The target is Putative MTH538 TIR-like protein, and the binder is a nanobody; residues in both are numbered sequentially along the chains shown.

Target sequence: MVPRPRFTADVSAISWNTGHRLTLTTWDGTKVTKHVFLSFVEEDLELVRLFRGQAKNKNSTLAFDDYSVKVPYNSVDAGYIRSRITEKIRAASTTICLIGSSTSTSQWVAWEIEKSVALGNKVIGVRLSSSANHRVPAALTAARATVLSWNIDQIVREIG

Starting nanobody, the first baseline: EVKLVESGGGLVQPGGSLRLSCAASGSISRFMFVGWYRQTPGKQRDLVADIDRDGFTDYGDSVKGRFTISRDNTKNTVYLQMNSLKPEDTAVYYCYGTLRGRGKYWGQGTQVTVSS

In silico complex, binder last:
Amino acid sequence: MVPRPRFTADVSAISWNTGHRLTLTTWDGTKVTKHVFLSFVEEDLELVRLFRGQAKNKNSTLAFDDYSVKVPYNSVDAGYIRSRITEKIRAASTTICLIGSSTSTSQWVAWEIEKSVALGNKVIGVRLSSSANHRVPAALTAARATVLSWNIDQIVREIG
Amino acid sequence: EVKLVESGGGLVQPGGSLRLSCAASGSISRFMFVGWYRQTPGKQRDLVADIDRDGFTDYGDSVKGRFTISRDNTKNTVYLQMNSLKPEDTAVYYCYGTLRGRGKYWGQGTQVTVSS
């Protein structure tokens, strides 16, 4: 099941947006919502759910989206999946690649990172394991993306 | 080393058509994405269209239905067919490509001017 986009529904600030979104607004009216697309391989989904929960608990103005259910990269249905992923990346300002043991060999992750670069998103990597044995996807290196450990405070600051 | 060279720009009347070509000196089939951005003075480059290795296309909202991107890997060339041109389409059009592990490449740009 593809998760629905979430904006800032769990913030206490009042938003004038009648589309049923809540946006945390500072005293000077500055909008603080950051829309983040998560790129990861399906085998890491449980860790990604934990990451998402920790990050949102730390900064409730983060709105995460992803497209976790994917058909094979070369299948006839992949065109639909590419169009859905593109919509989600276009709606985001930041893409985070969550790096597990097989992330660097995923064609879908590579596609998502490169599309994020093409659309002008900020791209960062986050390691899901402290062991540091997992290879960083080449597309992140090519984008000169910052790669962080699983340190929620540091990650939230990097998103900005 | 891969170089991208645009051609086909020029002056055209509103409602007219142009076809842009982007020739690559290396194998264009290695690009994950190839396509076109455009830039008007004082603005950032905007995505016009791109096409991935498998032929899937993405278009900017303002050009959907009027522009068609295609690629010919045997000629190492990407084409942008621009129909129903409007004055708002006036810009420098840049070919670009992304290579897995090597980043983003840009051409030098070709001017398209739509003027009555």

The structures here are computed, and every effect on binding is a structure prediction model's presumably reasonable guess, not something measured in a lab.

What happens if the nanobody's first two loops each lose a larger side chain, through F33L/D58S? The double mutant is predicted to bind much more weakly, so the baseline stays as it is. In the baseline, F33 in CDR1 lies against the target's W111, E114 and K115, while D58 in CDR2 forms salt bridges with the target's R90 and K115. With both mutations, the model no longer settles on a reliable placement for the nanobody. L33 is still greasy but has no aromatic ring, and S58 has no charge to offer two basic residues. Either loss could plausibly hurt, and this round can't say which matters more.

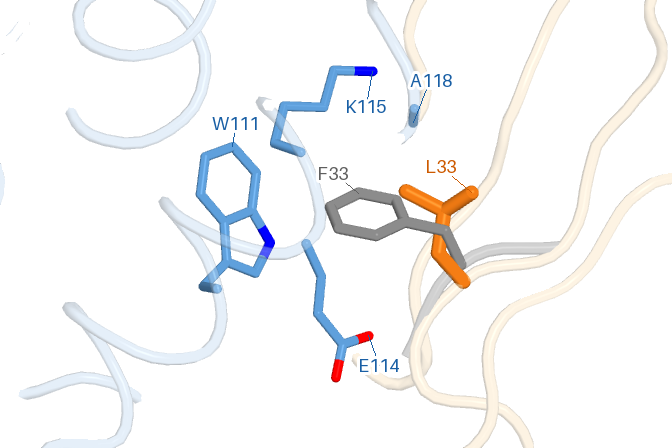
Close-up of F33L, with the variant laid onto the earlier design's pose: the old side chain is gray, the new one orange, and the target's W111, E114, K115 and A118 are blue. Throughout, dashed lines are the polar contacts of just the one model drawn; some don't hold up in repeat predictions, and the text doesn't count them.

Can a charged side chain in CDR2 and another in CDR3 be swapped for smaller or neutral polar ones, as in D54N/R100S? This pair is predicted to bind more tightly, and both mutations carry forward into the new baseline. D54 makes a salt bridge with the target's R82. N54 gives up that charge but hydrogen-bonds to both R82 and N74 of the target, and also rests against R82. In CDR3, the backbone of R100 hydrogen-bonds to the target's E114; S100 keeps a hydrogen bond to the same residue. The wider set of polar contacts at N54 may help, but the two mutations arrive together, so neither can claim the gain.

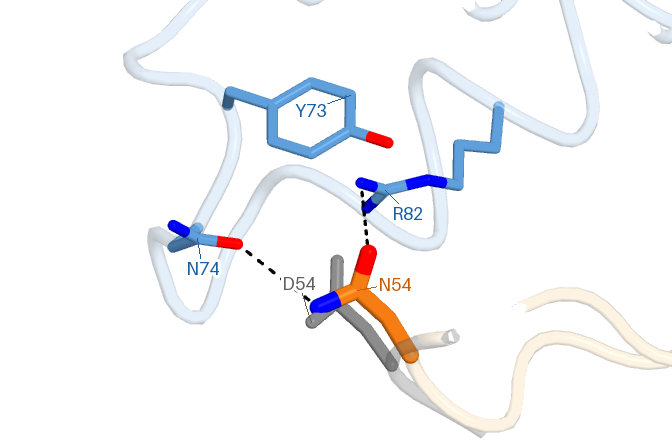
Close-up of D54N, with the target's Y73, N74 and R82.

Is the acid at position 50 free to grow by one carbon while its CDR2 neighbor loses its side chain, in D50E/Y59G? The answer is a predicted change to much weaker binding, and the baseline is kept. D50 forms a salt bridge with the target's K115, whereas Y59 only grazes the target's R90. Glutamate carries the same charge as aspartate, so charge alone doesn't account for the result. Its extra length may suit this spot poorly, or the small, flexible glycine at 59 may disturb the loop. The model finds no dependable pose for the pair, which leaves both explanations open.

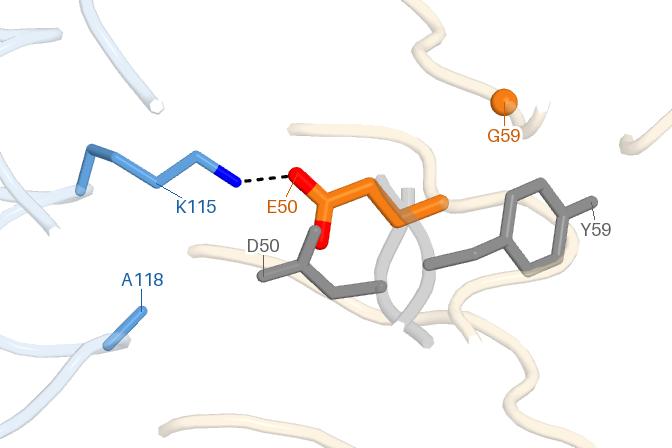
Close-up of D50E and Y59G, with the target's K115 and A118.

Do two arginines with little to hold on the target earn their place? R30S/R102S replaces one in CDR1 and one in CDR3. Predicted binding is about the same, and the baseline does not change. R30 has no lasting contact with the target, and neither does S30. R102 merely brushes the target's A142, and S102 does likewise. Since neither long, charged side chain has a real partner here, it makes sense that trimming both costs little.

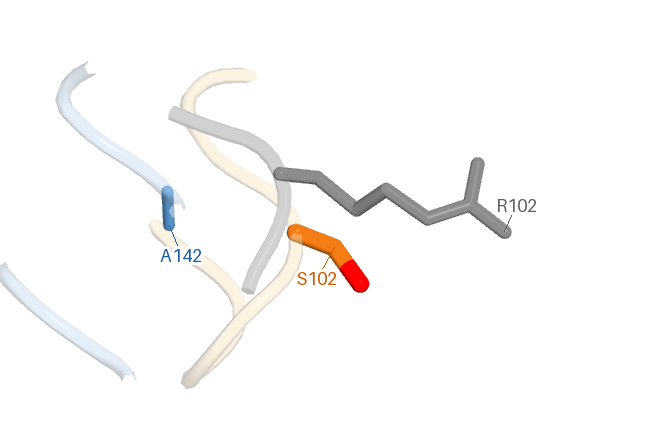
Close-up of R102S, with the target's A142.

What if R102S is paired instead with the loss of an arginine in CDR2, as R53S/R102S? Once more, predicted binding is essentially unchanged, and the baseline stays put. R53 makes no steady contact with the target, and S53 only skims the target's Y73. S102 keeps the same marginal touch on A142. Elsewhere, the nanobody's M32 now also nestles against the target's A110, but that added contact comes with no predicted gain. Like R30 and R102, R53 appears to be an arginine without a job at this interface.

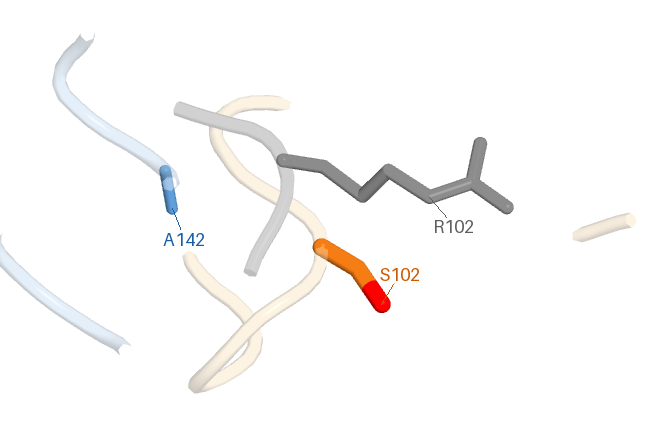
Close-up of R102S in the R53S/R102S variant, with the target's A142.

Can uncharged side chains of similar size stand in for an acid in CDR2 and a base in CDR3? D52Q/K104M tests this, and is predicted to bind much more weakly; the baseline is retained. D52 has two roles, a salt bridge with the target's R82 and a hydrogen bond to its W111. K104 lies against the target's V117, and its side chain hydrogen-bonds to that residue's backbone. Glutamine is polar but cannot supply the negative charge that R82 meets in the baseline. Methionine can still make greasy contact but cannot replace lysine's hydrogen bond. No trustworthy pose emerges, and the damage can't be divided between the two.

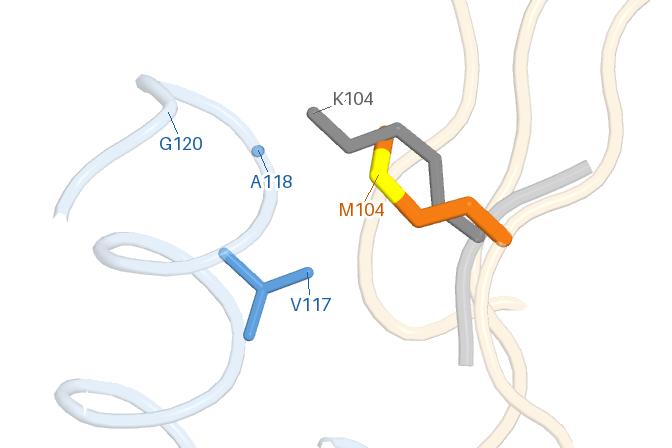
Close-up of K104M, with the variant laid onto the earlier design's pose and the target's V117, A118 and G120 shown.

What does a third mutation add to the earlier R30S/R102S pair, when a CDR3 tyrosine becomes asparagine in R30S/Y96N/R102S? The triple mutant is predicted to bind more tightly, and all three mutations join the baseline. Because R30S/R102S alone made no real difference on this same background, the gain can be traced to Y96N, at least in that company. The contacts do not make the reason obvious. Y96 sits against the target's A118, while N96 has no steady contact at all, and the nanobody's Y37 also loses its hydrogen bond to the backbone of A118. In exchange, M32 reaches the target's A110, and T98 trades its hydrogen bond with E114 for simple packing against it. Perhaps removing a bulky ring lets the neighboring parts settle better, but that is only an inference.

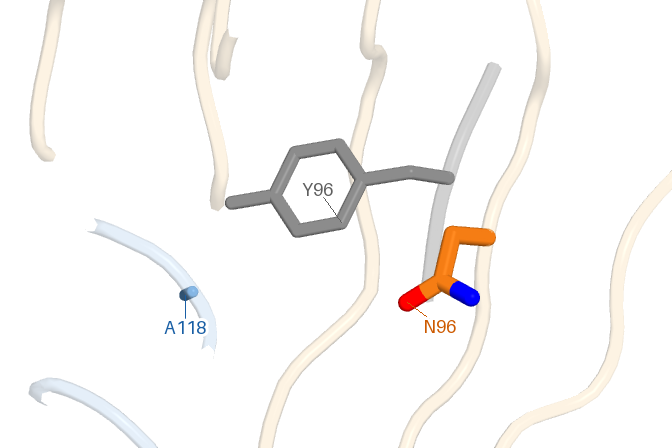
Close-up of Y96N, with the target's A118.

Would branched, greasy isoleucine work at both a CDR2 phenylalanine and a CDR3 threonine, as F56I/T98I? It is predicted to bind much more weakly, so the baseline holds. F56 now lies across the target's R82, S83 and W111, and T98 rests against E114. Isoleucine at 56 keeps the greasiness but loses the flat ring, which may matter beside an aromatic tryptophan and an arginine. At 98, it replaces a polar side chain with a nonpolar one near an acid. The model loses confidence in the whole placement, and the round does not separate the two effects.

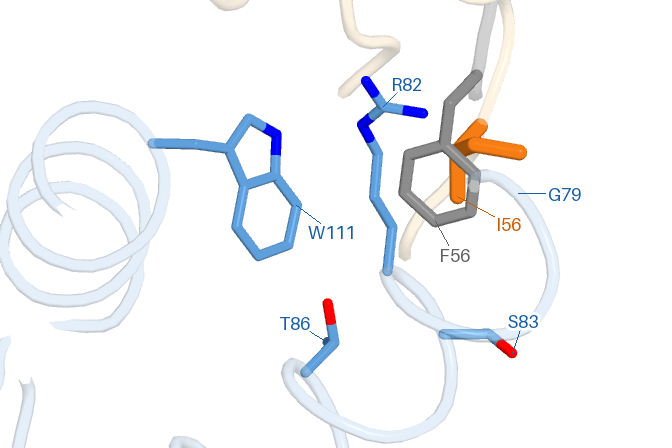
Close-up of F56I, with the target's G79, R82, S83, T86 and W111.

If isoleucine is one test of those two positions, what about the smaller pair F56P/T98S? This too is predicted to bind much more weakly, and nothing is carried forward. The baseline contacts at stake are the same: F56 against R82, S83 and W111, and T98 against E114. Proline has no aromatic ring and also stiffens the backbone, so it could harm both the contact and the loop's shape. Serine keeps threonine's hydroxyl but is smaller. Once again the pose becomes unreliable, and the shared blame can't be split.

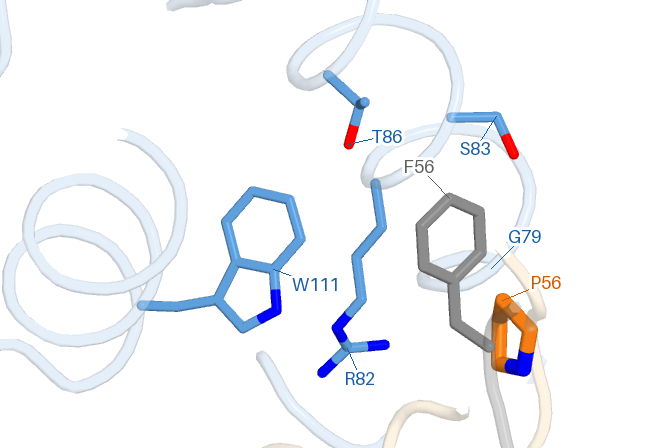
Close-up of F56P, with the target's G79, R82, S83, T86 and W111.

Can one phenylalanine take on a hydroxyl while the other becomes a flexible, greasy chain, in F33Y/F56M? The predicted result is much weaker binding, leaving the baseline alone. F33 rests on the target's W111, E114 and K115, and F56 on R82, S83 and W111, so both rings share the tryptophan. Tyrosine keeps the ring at 33 but adds a polar group that may not fit a packed contact. Methionine fills space at 56 without being aromatic. With no dependable pose, either change, or both, could be responsible.

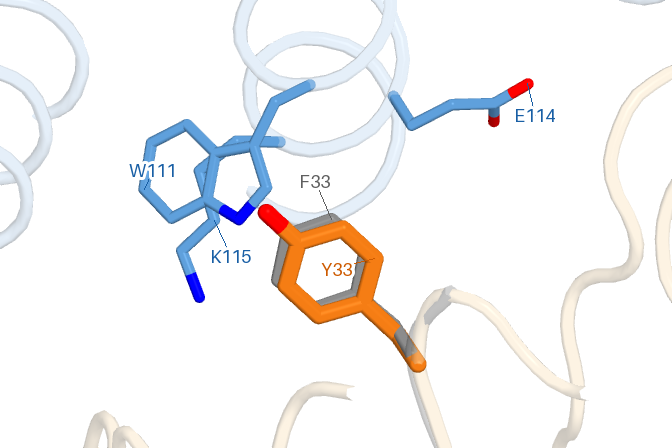
Close-up of F33Y, with the variant laid onto the earlier design's pose and the target's W111, E114 and K115 shown.

How does F56I fare in different company, alongside two CDR3 mutations in F56I/S102A/G103Q? It is predicted to bind much more weakly, and the baseline remains. S102 and G103 each make only slight contact with the target's A142, whereas F56 has broad contact with R82, S83 and W111. The loss of the aromatic ring is therefore a reasonable suspect. Still, G103Q puts a sizable side chain where there was none, and that could disturb CDR3. The model's placement is unreliable, so the suspicion stays unproven.

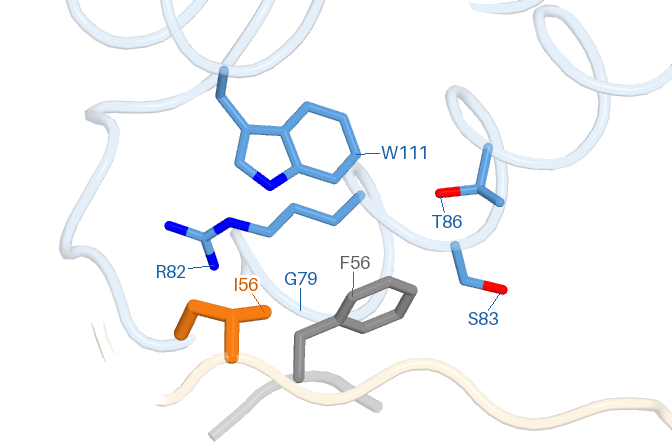
Close-up of F56I in the F56I/S102A/G103Q variant, with the target's G79, R82, S83, T86 and W111.

Does position 50 need its charge, or is a similar-sized amide enough? D50N/S102P asks this while also placing a proline in CDR3. Predicted binding becomes much weaker, and the baseline is unchanged. D50 pairs with the target's K115 through a salt bridge, and asparagine, though close in size, has no negative charge with which to do so. S102 has only a glancing contact with A142, but proline could restrict the loop's backbone. Losing the charge is a sensible explanation, though not an isolated one, and the predicted pose is not dependable.

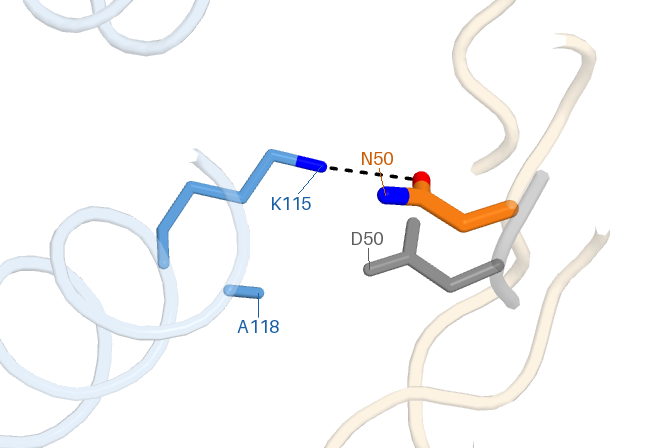
Close-up of D50N, with the target's K115 and A118.

What if D58S returns with a greasy neighbor and a longer CDR3 side chain, as D58S/Y59L/G101Q? The triple mutant is predicted to bind much more weakly, and the baseline is kept. Here the model does offer contacts, but in a different pose. D58 had salt bridges with R90 and K115; S58 makes only light contact with R82, S83, T86, W111 and K115. L59 moves from the edge of R90 to the edge of S83, and Q101 lies against V117 where G101 had brushed E114, A138, A139 and A142. Many faint touches seem a poor substitute for two charge pairs, although the shifted pose means all three mutations may contribute.

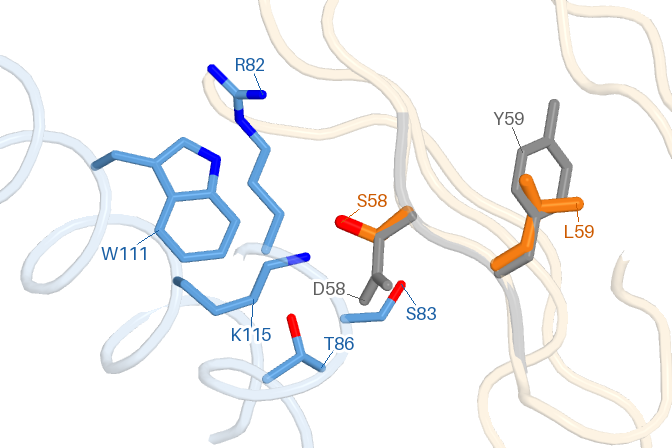
Close-up of D58S and Y59L, with the old binder laid onto the new pose and the target's R82, S83, T86, W111 and K115 shown.

What happens when the acid at 52 becomes a base, in D52R/S102G? This variant is predicted to bind much more weakly, so the baseline survives. D52 forms a salt bridge with the target's R82 and a hydrogen bond to W111. Arginine reverses the charge, so attraction to R82 would likely turn into repulsion. S102G removes a side chain that had only a faint contact with A142, though glycine may also loosen the loop. The model gives no reliable pose, and the charge reversal is the likelier, but not proven, cause.

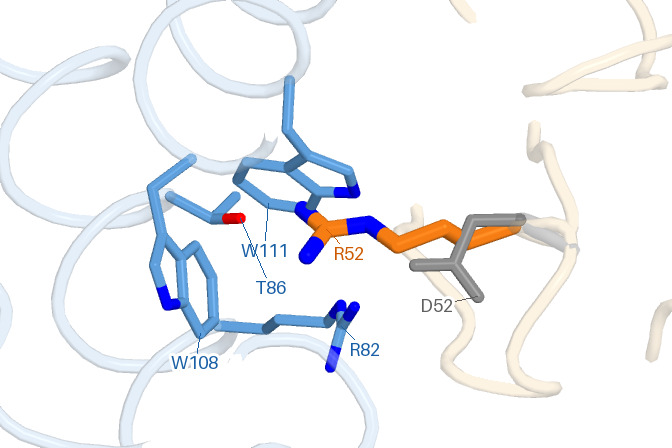
Close-up of D52R, with the variant laid onto the earlier design's pose and the target's R82, T86, W108 and W111 shown.

Can CDR1 do without its methionine if the next residue keeps an aromatic ring, as in M32G/F33Y? Predicted binding is much weaker, and neither mutation is adopted. M32 packs against the target's A110, W111 and E114, and F33 against W111, E114 and K115. Glycine removes the whole greasy side chain at 32, while tyrosine adds a polar hydroxyl at 33. Lost greasy contact is a plausible reason for the uncertain pose, but the two neighbors change together, so their shares are unknown.

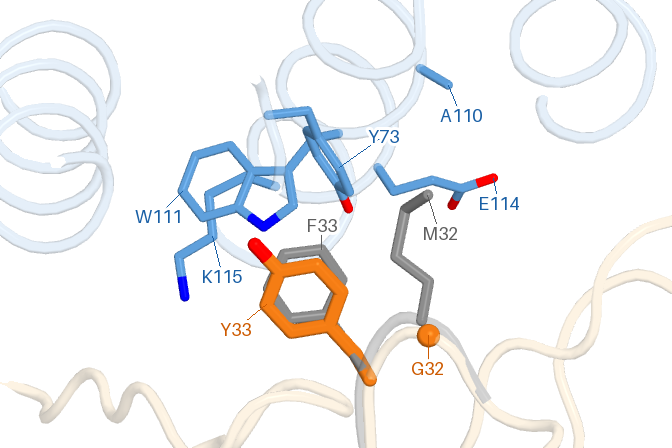
Close-up of M32G and F33Y, with the variant laid onto the earlier design's pose and the target's Y73, A110, W111, E114 and K115 shown.

Could two CDR2 residues at the margin of the interface be changed together, in R53S/Y59L? They are predicted to bind more tightly, and both enter the baseline. The contacts barely move: R53 had no steady partner and S53 just reaches the target's Y73, while L59, like Y59 before it, only grazes R90. Nothing in that list explains the gain. R53S made no clear difference in its earlier pairing with R102S, which points toward Y59L, but the background has since changed and neither mutation is tested alone.

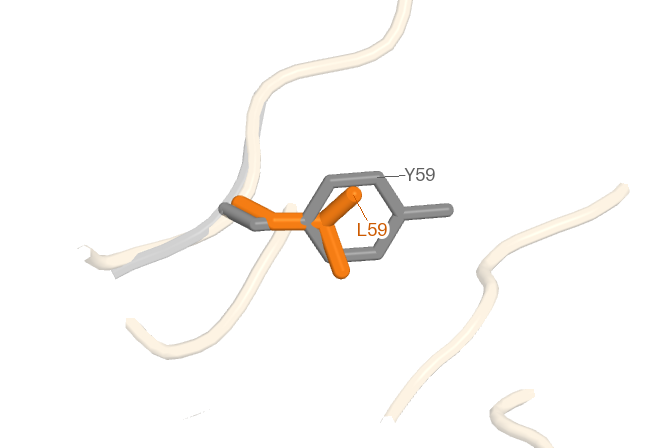
Close-up of Y59L, where no target residue is close enough to be drawn.

That last baseline is the best design overall, predicted to bind far more tightly than the starting nanobody. It combines R30S, R53S, D54N, Y59L, Y96N, R100S and R102S.

Final nanobody: EVKLVESGGGLVQPGGSLRLSCAASGSISSFMFVGWYRQTPGKQRDLVADIDSNGFTDLGDSVKGRFTISRDNTKNTVYLQMNSLKPEDTAVYYCNGTLSGSGKYWGQGTQVTVSS

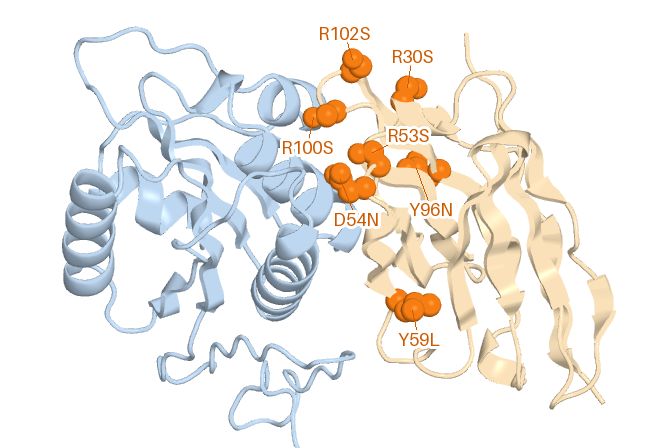
The whole final complex, with the target in pale blue, the nanobody in pale orange, and the side chains that differ from the start as orange spheres.

What, then, does this target want from a binder? The predictions favor acids facing its basic residues: D50 toward K115, D52 toward R82, and D58 toward R90 and K115. Neutral replacements at all three positions, a longer acid at 50 and a base at 52 all appear in much weaker variants, though always alongside other mutations. Position 54 is different: asparagine, bonded to R82 and N74, is part of a predicted improvement.

Around W111, the predictions favor greasy side chains, with M32, F33 and F56 in place. No substitute tried for either phenylalanine succeeds, including tyrosine at 33 and isoleucine, proline or methionine at 56, but each is tested in combination. Keeping K104 beside V117 and T98 beside E114 is also the cautious choice, with the same doubt.

At the margins there is more freedom. Serine is well tolerated at 30, 53 and 102, leucine at 59 is compatible with a predicted gain, and asparagine at 96 has the clearest individual support. Proline, glycine and alanine at 102 occur only in failed combinations, so they remain unresolved. The safest reading is to preserve the acids and the greasy core, avoid reversing charge opposite R82, and look for improvements among side chains that have little to hold.